The target was a protein from Nitrososphaera annotated as a polyketide cyclase/dehydrase and lipid transport protein, possibly represented here by a single domain. The binder was a three-helix minibinder of 68 residues.

Target sequence: MSKEPRKVIVKTLTTSKDVHGAFTYFEDMKNLEAGGAIKSLVKTGDGGWWSGDTPAGKARIRHTLVSKEHGILDHVFAGQGITWDVYVRIVPNNGGATVSWTFVRPNGMTDGQFEEQLKAFDTEIENWERDLEK

Starting binder sequence: SSSEDDRKEAIRIFTAIWAFYFAYGGNRKGLRKFIRFIRSLARQTGNPEIRRSLLEVAERYRRELESQ

Backbone model:
Amino acid sequence: MSKEPRKVIVKTLTTSKDVHGAFTYFEDMKNLEAGGAIKSLVKTGDGGWWSGDTPAGKARIRHTLVSKEHGILDHVFAGQGITWDVYVRIVPNNGGATVSWTFVRPNGMTDGQFEEQLKAFDTEIENWERDLEK
Amino acid sequence: SSSEDDRKEAIRIFTAIWAFYFAYGGNRKGLRKFIRFIRSLARQTGNPEIRRSLLEVAERYRRELESQ
């Protein structure tokens, strides 16, 4: 097992909604369905976990570090042998907000697989951005 | 094989499925190709948990097509 730091990719979404609006949108797990990839999200009744259906099968997601005051909305996504710890920051941007997702390459994934997976996430970001601006 | 080999297989399959879905899954014709792709992966894997999961995914998307 490598003990070296793994590759990081940051993705962003900028919206005319302010920090509170963006935070409220992404805090609600049901709104994640608008990204077009995870569906049928329901609380499992188990430690804040939600279960949903993805193209690759069942997955679970849970908020981890949450602070509305500091614009922090971290989560963990777990499914099909992959666990993603995702670090999310929401910052003010001239009346609107910018959301950033910091992804650390999961152990066992190659850099190429990581890059390819995050192209799929770009599609979800486009869909969330559109939904936010409605 | 080891649990790490099983995990590596799952990651490979998982990432391929996501890539295929976003490339092809946006319309009825592409979604049919996606279902065939999932069923093909299910036939190829030696891992019964992965096979079961893939067959469930294929059936879910088949039902979605029929509801449109």

The target site comprised a helical face spanning Q113 to N127, strand residues including D53, F77 and I82, and loops around A37, P55, Q80 and G108. All structures and outcomes were computed by structure prediction, and none was measured in an assay. Mutations always refer to the binder, and each variant was made from and compared with the best design so far, the incumbent.

## Variant 1: W18M+R60N

W18M+R60N was predicted to bind about as well as the starting design. In helix 1, methionine kept the tryptophan's contacts with target P55, A56 and Q117 but lost A37 and T54. In helix 3, the shorter asparagine gave up target D53 and a hydrogen bond to the T54 backbone. These losses did not explain the unchanged outcome, and neither mutation was kept.

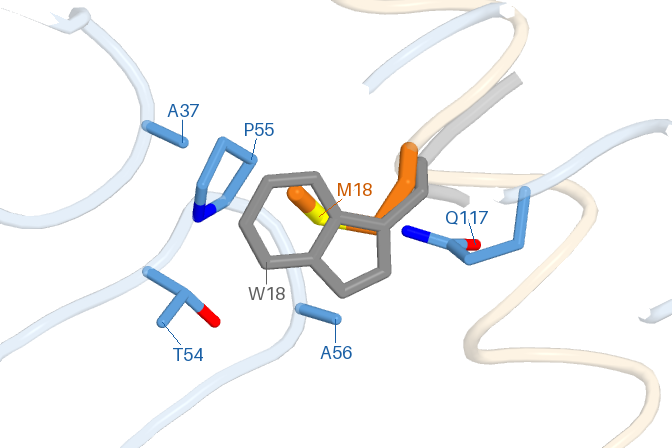
W18M is shown with target A37, T54, P55, A56 and Q117, with the old side chain gray, the new one orange and target residues blue. Throughout, dashed lines are the polar contacts of just the one model drawn; some don't hold up in repeat predictions, and the text doesn't count them.

## Variant 2: T15V+Y61A

T15V+Y61A left the modelled interface essentially level. Valine, similar in size to threonine but nonpolar, touched target E116 as well as Q113. Alanine lost the tyrosine's contact with target P55, while binder V57 met target A56. Gains and losses may have cancelled, and the starting design remained the incumbent.

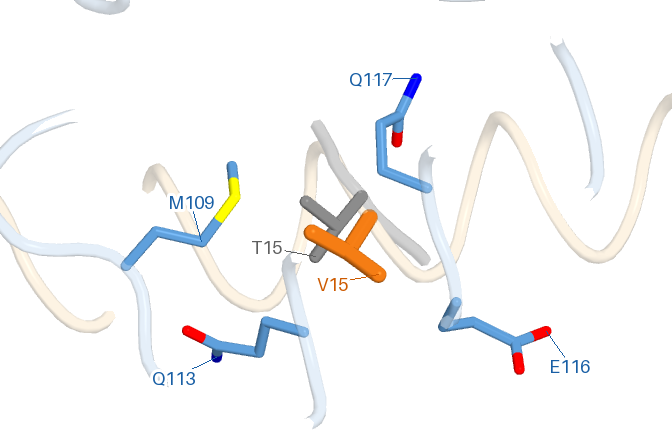
T15V is shown with target M109, Q113, E116 and Q117.

## Variant 3: I17A+R62Q

I17A+R62Q was expected to enhance affinity greatly. In helix 1, isoleucine had rested against target P55 and A56, whereas alanine touched only A56. Position 62 had no stable contact in either form. Binder R7, A10 and W18 gained contacts with target G81, Q80 and I38, respectively. Removing bulk may have let helix 1 settle closer, although the mutations were not tested separately. Both were carried forward.

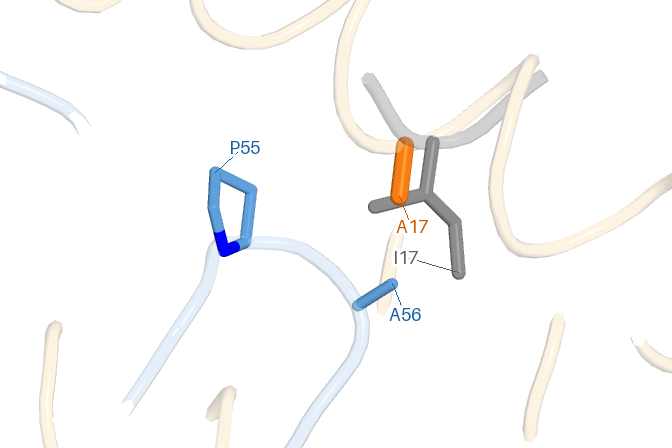
I17A is shown with target P55 and A56.

## Variant 4: F14Y+E64R

With F14Y+E64R, the modelled interface deteriorated. Binder F14 had sat in a largely nonpolar patch formed by target A56, F77, Q80, I82 and Q117. Tyrosine added a hydrogen bond to target W84 but lost F77. Reversing the charge at position 64 removed a salt bridge with target K39, a plausible cost. The contacts gained in variant 3 also disappeared, and the pair was discarded.

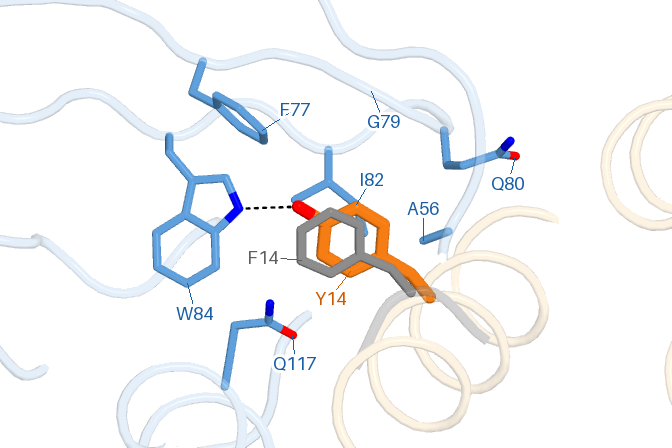
F14Y is shown with target A56, F77, Q80, I82, W84 and Q117.

## Variant 5: F14M+F22Y

F14M+F22Y was predicted to bind worse. Methionine at position 14 no longer reached target F77 or Q117. Farther along helix 1, tyrosine kept target A120 and T123 but lost A37 and E124, perhaps because its hydroxyl fitted poorly there. Either change could have been responsible, and the incumbent stood.

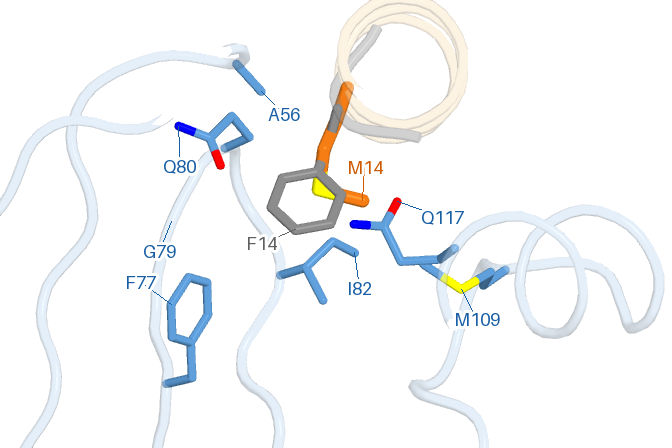
F14M is shown with target A56, F77, Q80, I82 and Q117.

## Variant 6: F14K+T15S+R60Q

F14K+T15S+R60Q was expected to reduce affinity sharply. Lysine retained only target A56 and I82, and placing its charge beside nonpolar residues was probably costly. Serine at position 15 traded target M109 and Q113 for a hydrogen bond to Q117. Glutamine still touched target D53 but could not form the salt bridge that R60 made in the incumbent. None was retained.

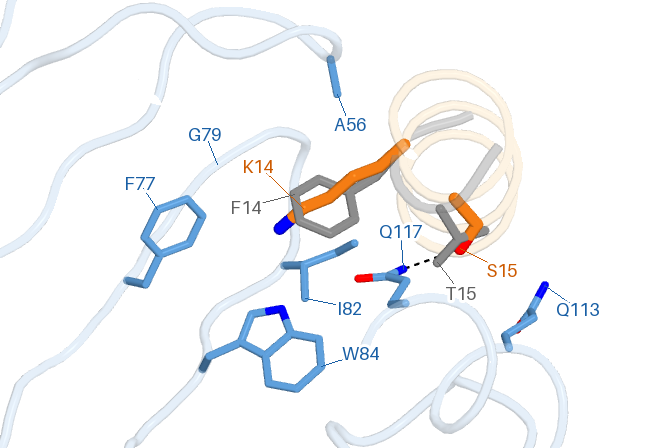
F14K and T15S are shown with target A56, F77, I82, Q113 and Q117.

## Variant 7: F34V+Y61F

F34V+Y61F was predicted to bind far worse and was dropped. In the incumbent, F34 in helix 2 lay against target P55, and Y61 grazed target A37, K39, T54 and P55. The variant could not be placed reliably on the target, so its contacts were unknown. Losing the ring at position 34 may have disturbed the support for P55 or the binder's own packing.

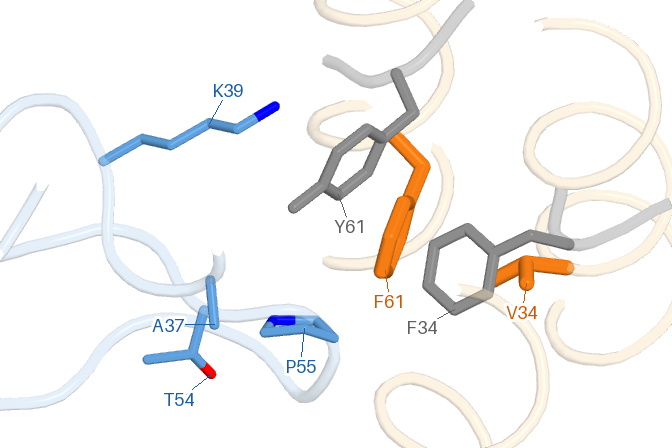
Y61F and F34V are shown with target A37, K39, T54 and P55, with the variant laid onto the earlier design's pose.

## Variant 8: F14S+R60Q

Predicted affinity was little changed by F14S+R60Q. Serine gave up the ring's packing but formed a hydrogen bond to target Q117, as did binder T15, which also reached target E116. These polar contacts may have compensated. R60Q again removed the salt bridge with target D53, suggesting that this loss alone did not explain variant 6. The incumbent was unchanged.

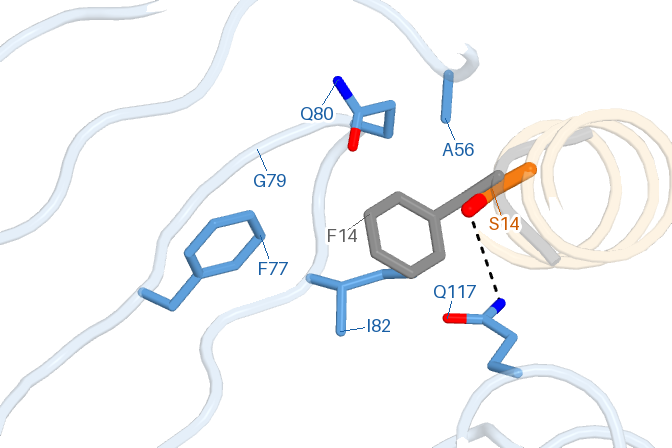
F14S is shown with target A56, F77, Q80, I82 and Q117.

## Variant 9: R7Q+I11M+R60E

The modelled interface deteriorated with R7Q+I11M+R60E. Binder R7, early in helix 1, had formed hydrogen bonds to the backbone of target G81 and N107, and glutamine kept only the latter. Methionine preserved the contacts of I11 with target I82, G108 and M109. Glutamate at position 60 faced target D53, turning attraction into likely repulsion. The set was rejected.

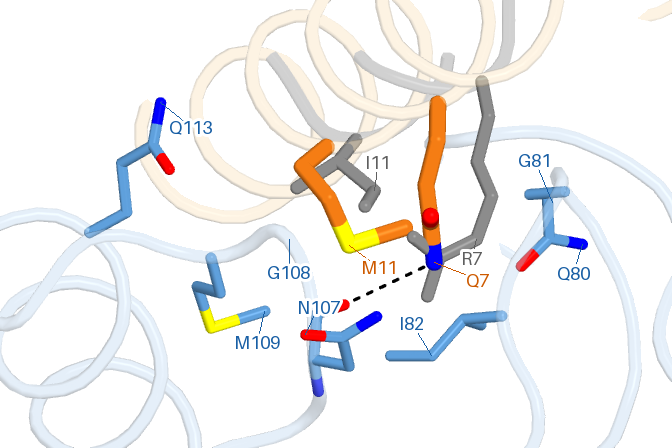
I11M and R7Q are shown with target G81, I82, N107, G108 and M109.

## Variant 10: T15V+F22M+Y24H

T15V+F22M+Y24H was predicted to bind better. Valine exchanged target M109 for E116 and kept Q113. Methionine at position 22 held target A37, A120 and T123 and exchanged E124 for G36, perhaps because a flexible chain followed these small residues better than a ring. Position 24 stayed off the interface, while binder Y21 moved its hydrogen bond from the target G36 backbone to K39. No single mutation could be credited, and all three entered the incumbent.

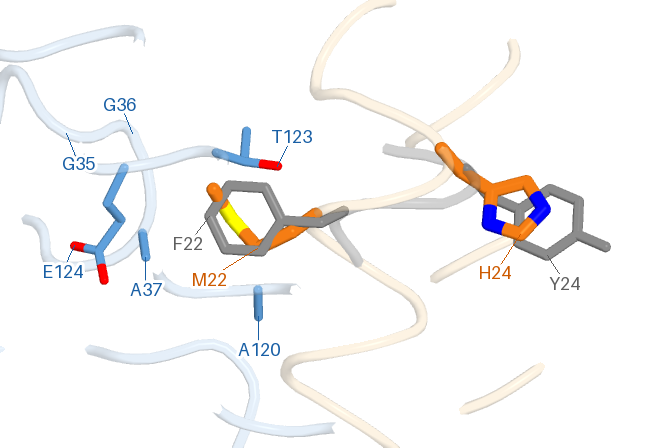
F22M and Y24H are shown with target G35, G36, A37, A120, T123 and E124.

## Variant 11: R12T+F34M+Y61R

R12T+F34M+Y61R was expected to reduce affinity. Threonine formed a hydrogen bond to target Q113, which arginine had only brushed, and methionine at position 34 still touched target P55. Arginine at position 61 left P55 for a salt bridge with target D53. The new polar contacts may not have made up for the loss of aromatic rings around the proline, and the variant was set aside.

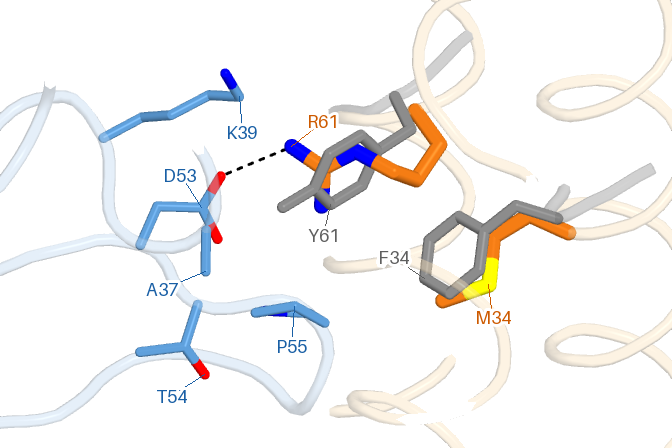
Y61R and F34M are shown with target A37, K39, D53, T54 and P55.

## Variant 12: R7V+F34I

With R7V+F34I, the modelled interface deteriorated severely. Valine, short and nonpolar, could not replace the arginine's hydrogen bonds to the backbone of target G81 and N107. Isoleucine lost contact with target P55. Separate parts of the interface were thus disrupted together, and neither mutation was kept.

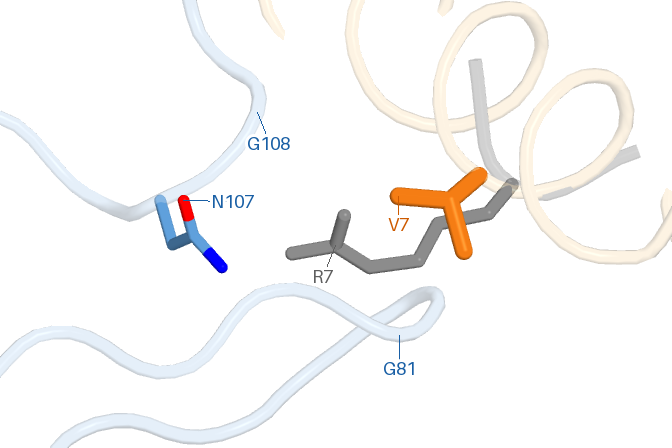
R7V is shown with target G81, N107 and G108.

## Variant 13: G25A+F37K

G25A+F37K made no appreciable difference to predicted binding. Neither binder position, one in a loop and one in helix 2, had a lasting target contact before or after, consistent with this outcome. The incumbent remained in place.

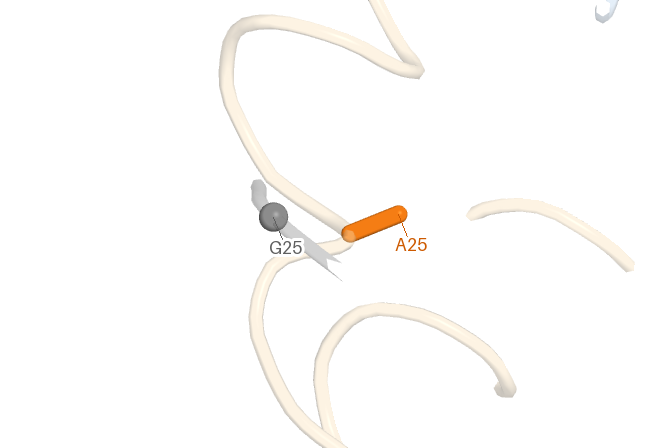
G25A is shown, with no target residue close enough to be drawn.

## Variant 14: I11L+F34Y

I11L+F34Y was predicted to bind much worse and was discarded. Leucine kept target I82, G108 and M109. Tyrosine still lay against target P55 and added a hydrogen bond to its backbone. The contacts did not explain the outcome, although altered branching or a buried hydroxyl could have strained a close fit.

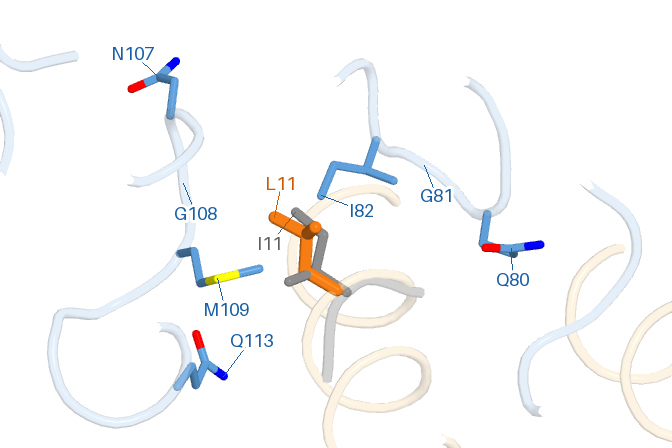
I11L is shown with target I82, G108 and M109.

## Variant 15: R7Q+A17P+V57D

A large reduction in affinity was expected for R7Q+A17P+V57D. Glutamine lost the backbone hydrogen bonds to target G81 and N107. Proline, which tends to distort helices, barely reached target P55 and A56, where alanine had packed. Aspartate in helix 3 brought a charge near target A56 and G57 without an evident partner. Each could have contributed, and none was carried forward.

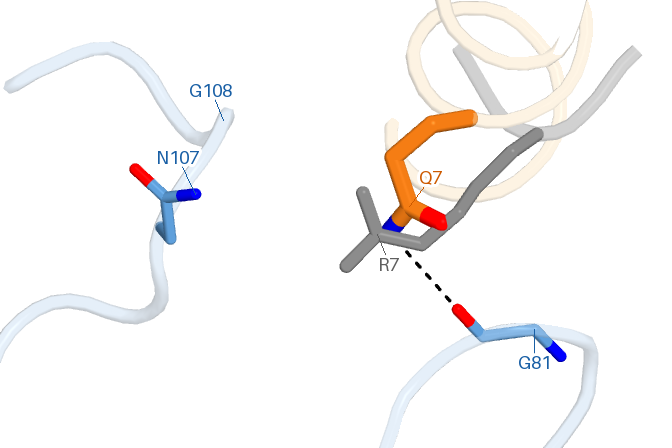
R7Q is shown with target G81, N107 and G108.

## Variant 16: A10S+S53N

The modelled interface improved with A10S+S53N. Binder position 10 only grazed target Q80 in either form. In helix 3, the serine at binder position 53 had scarcely touched target A56, whereas the longer asparagine formed hydrogen bonds to the A56 backbone and to Q80. Binder V15 also gained target M109, and W18 gained a hydrogen bond to target E124. The contacts pointed to asparagine, though it was not tested alone. This pair joined the incumbent.

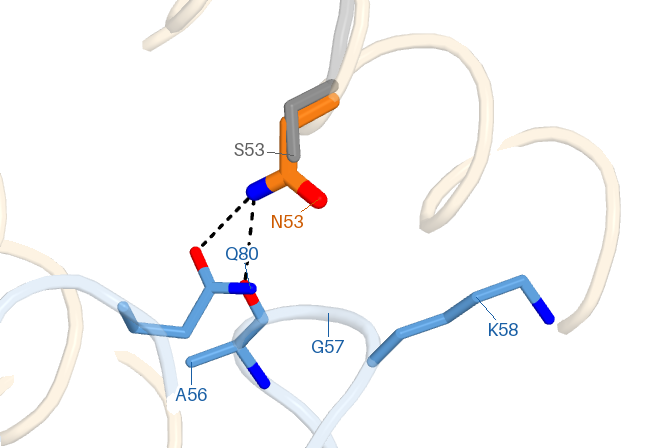
S53N is shown with target A56, G57, K58 and Q80.

## Variant 17: A17Q+I38L+N53D

A17Q+I38L+N53D was predicted to bind worse. Glutamine added a hydrogen bond to the target P55 backbone but restored bulk at position 17. Leucine in helix 2 lost a marginal contact with P55. Aspartate, which lacks asparagine's amide donor, lost the bonds to target A56 and Q80, and binder W18 disengaged from target E124. The mutations were not adopted.

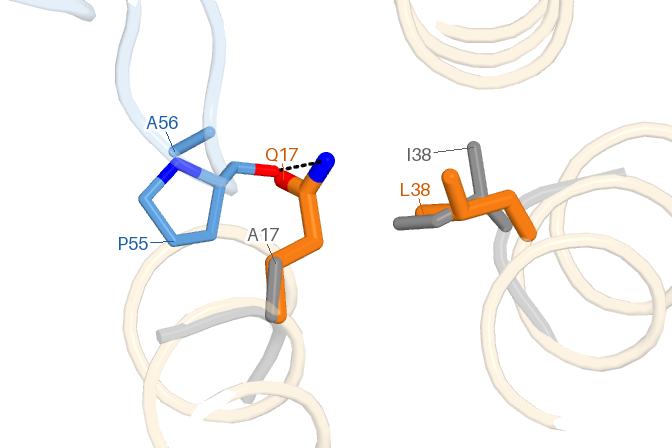
A17Q and I38L are shown with target P55 and A56.

## Final design and target preferences

Variant 16 was the best design overall, carrying A10S+T15V+I17A+F22M+Y24H+S53N+R62Q. It was predicted to bind far better than the starting design, with a confidently modelled interface.

Final binder sequence: SSSEDDRKESIRIFVAAWAFYMAHGGNRKGLRKFIRFIRSLARQTGNPEIRRNLLEVAERYQRELESQ

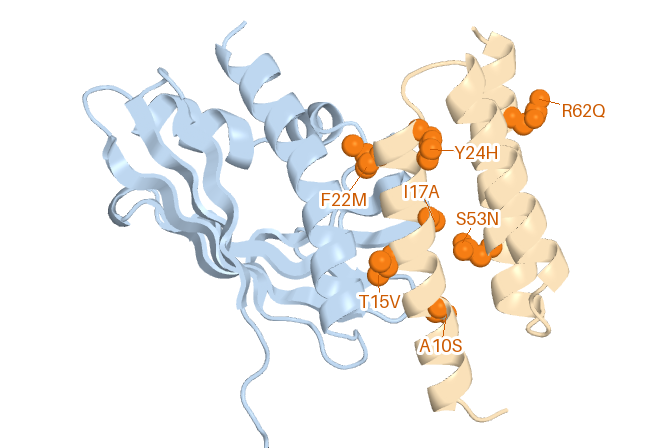
The final complex is shown with the target pale blue, the binder pale orange and side chains that differ from the start as orange spheres.

The predictions favored a largely nonpolar face on helix 1, although combined mutations left individual contributions uncertain. Binder I11 covered target I82, G108 and M109, and V15 and M22 lay along the target helix. Small A17 sat against target A56, and W18 spanned target P55 to E124. Binder F14 filled the patch at target F77 and I82, though variants with serine there or methionine at position 18 scored no worse in the models.

Around this face, the predictions favored arginine at binder position 7 for the target G81 and N107 backbone, phenylalanine at 34 against target P55, and asparagine at 53 for target A56 and Q80. Every variant that replaced R7 or F34 was predicted to bind worse. Binder E64 and R60 complemented target K39 and D53, although neutral residues were tolerated at position 60.

The models argued against reversing those charges, placing lysine at binder position 14, putting proline or bulk at 17, or using aspartate at 53. An added hydrogen bond was not in itself a sign of better predicted binding.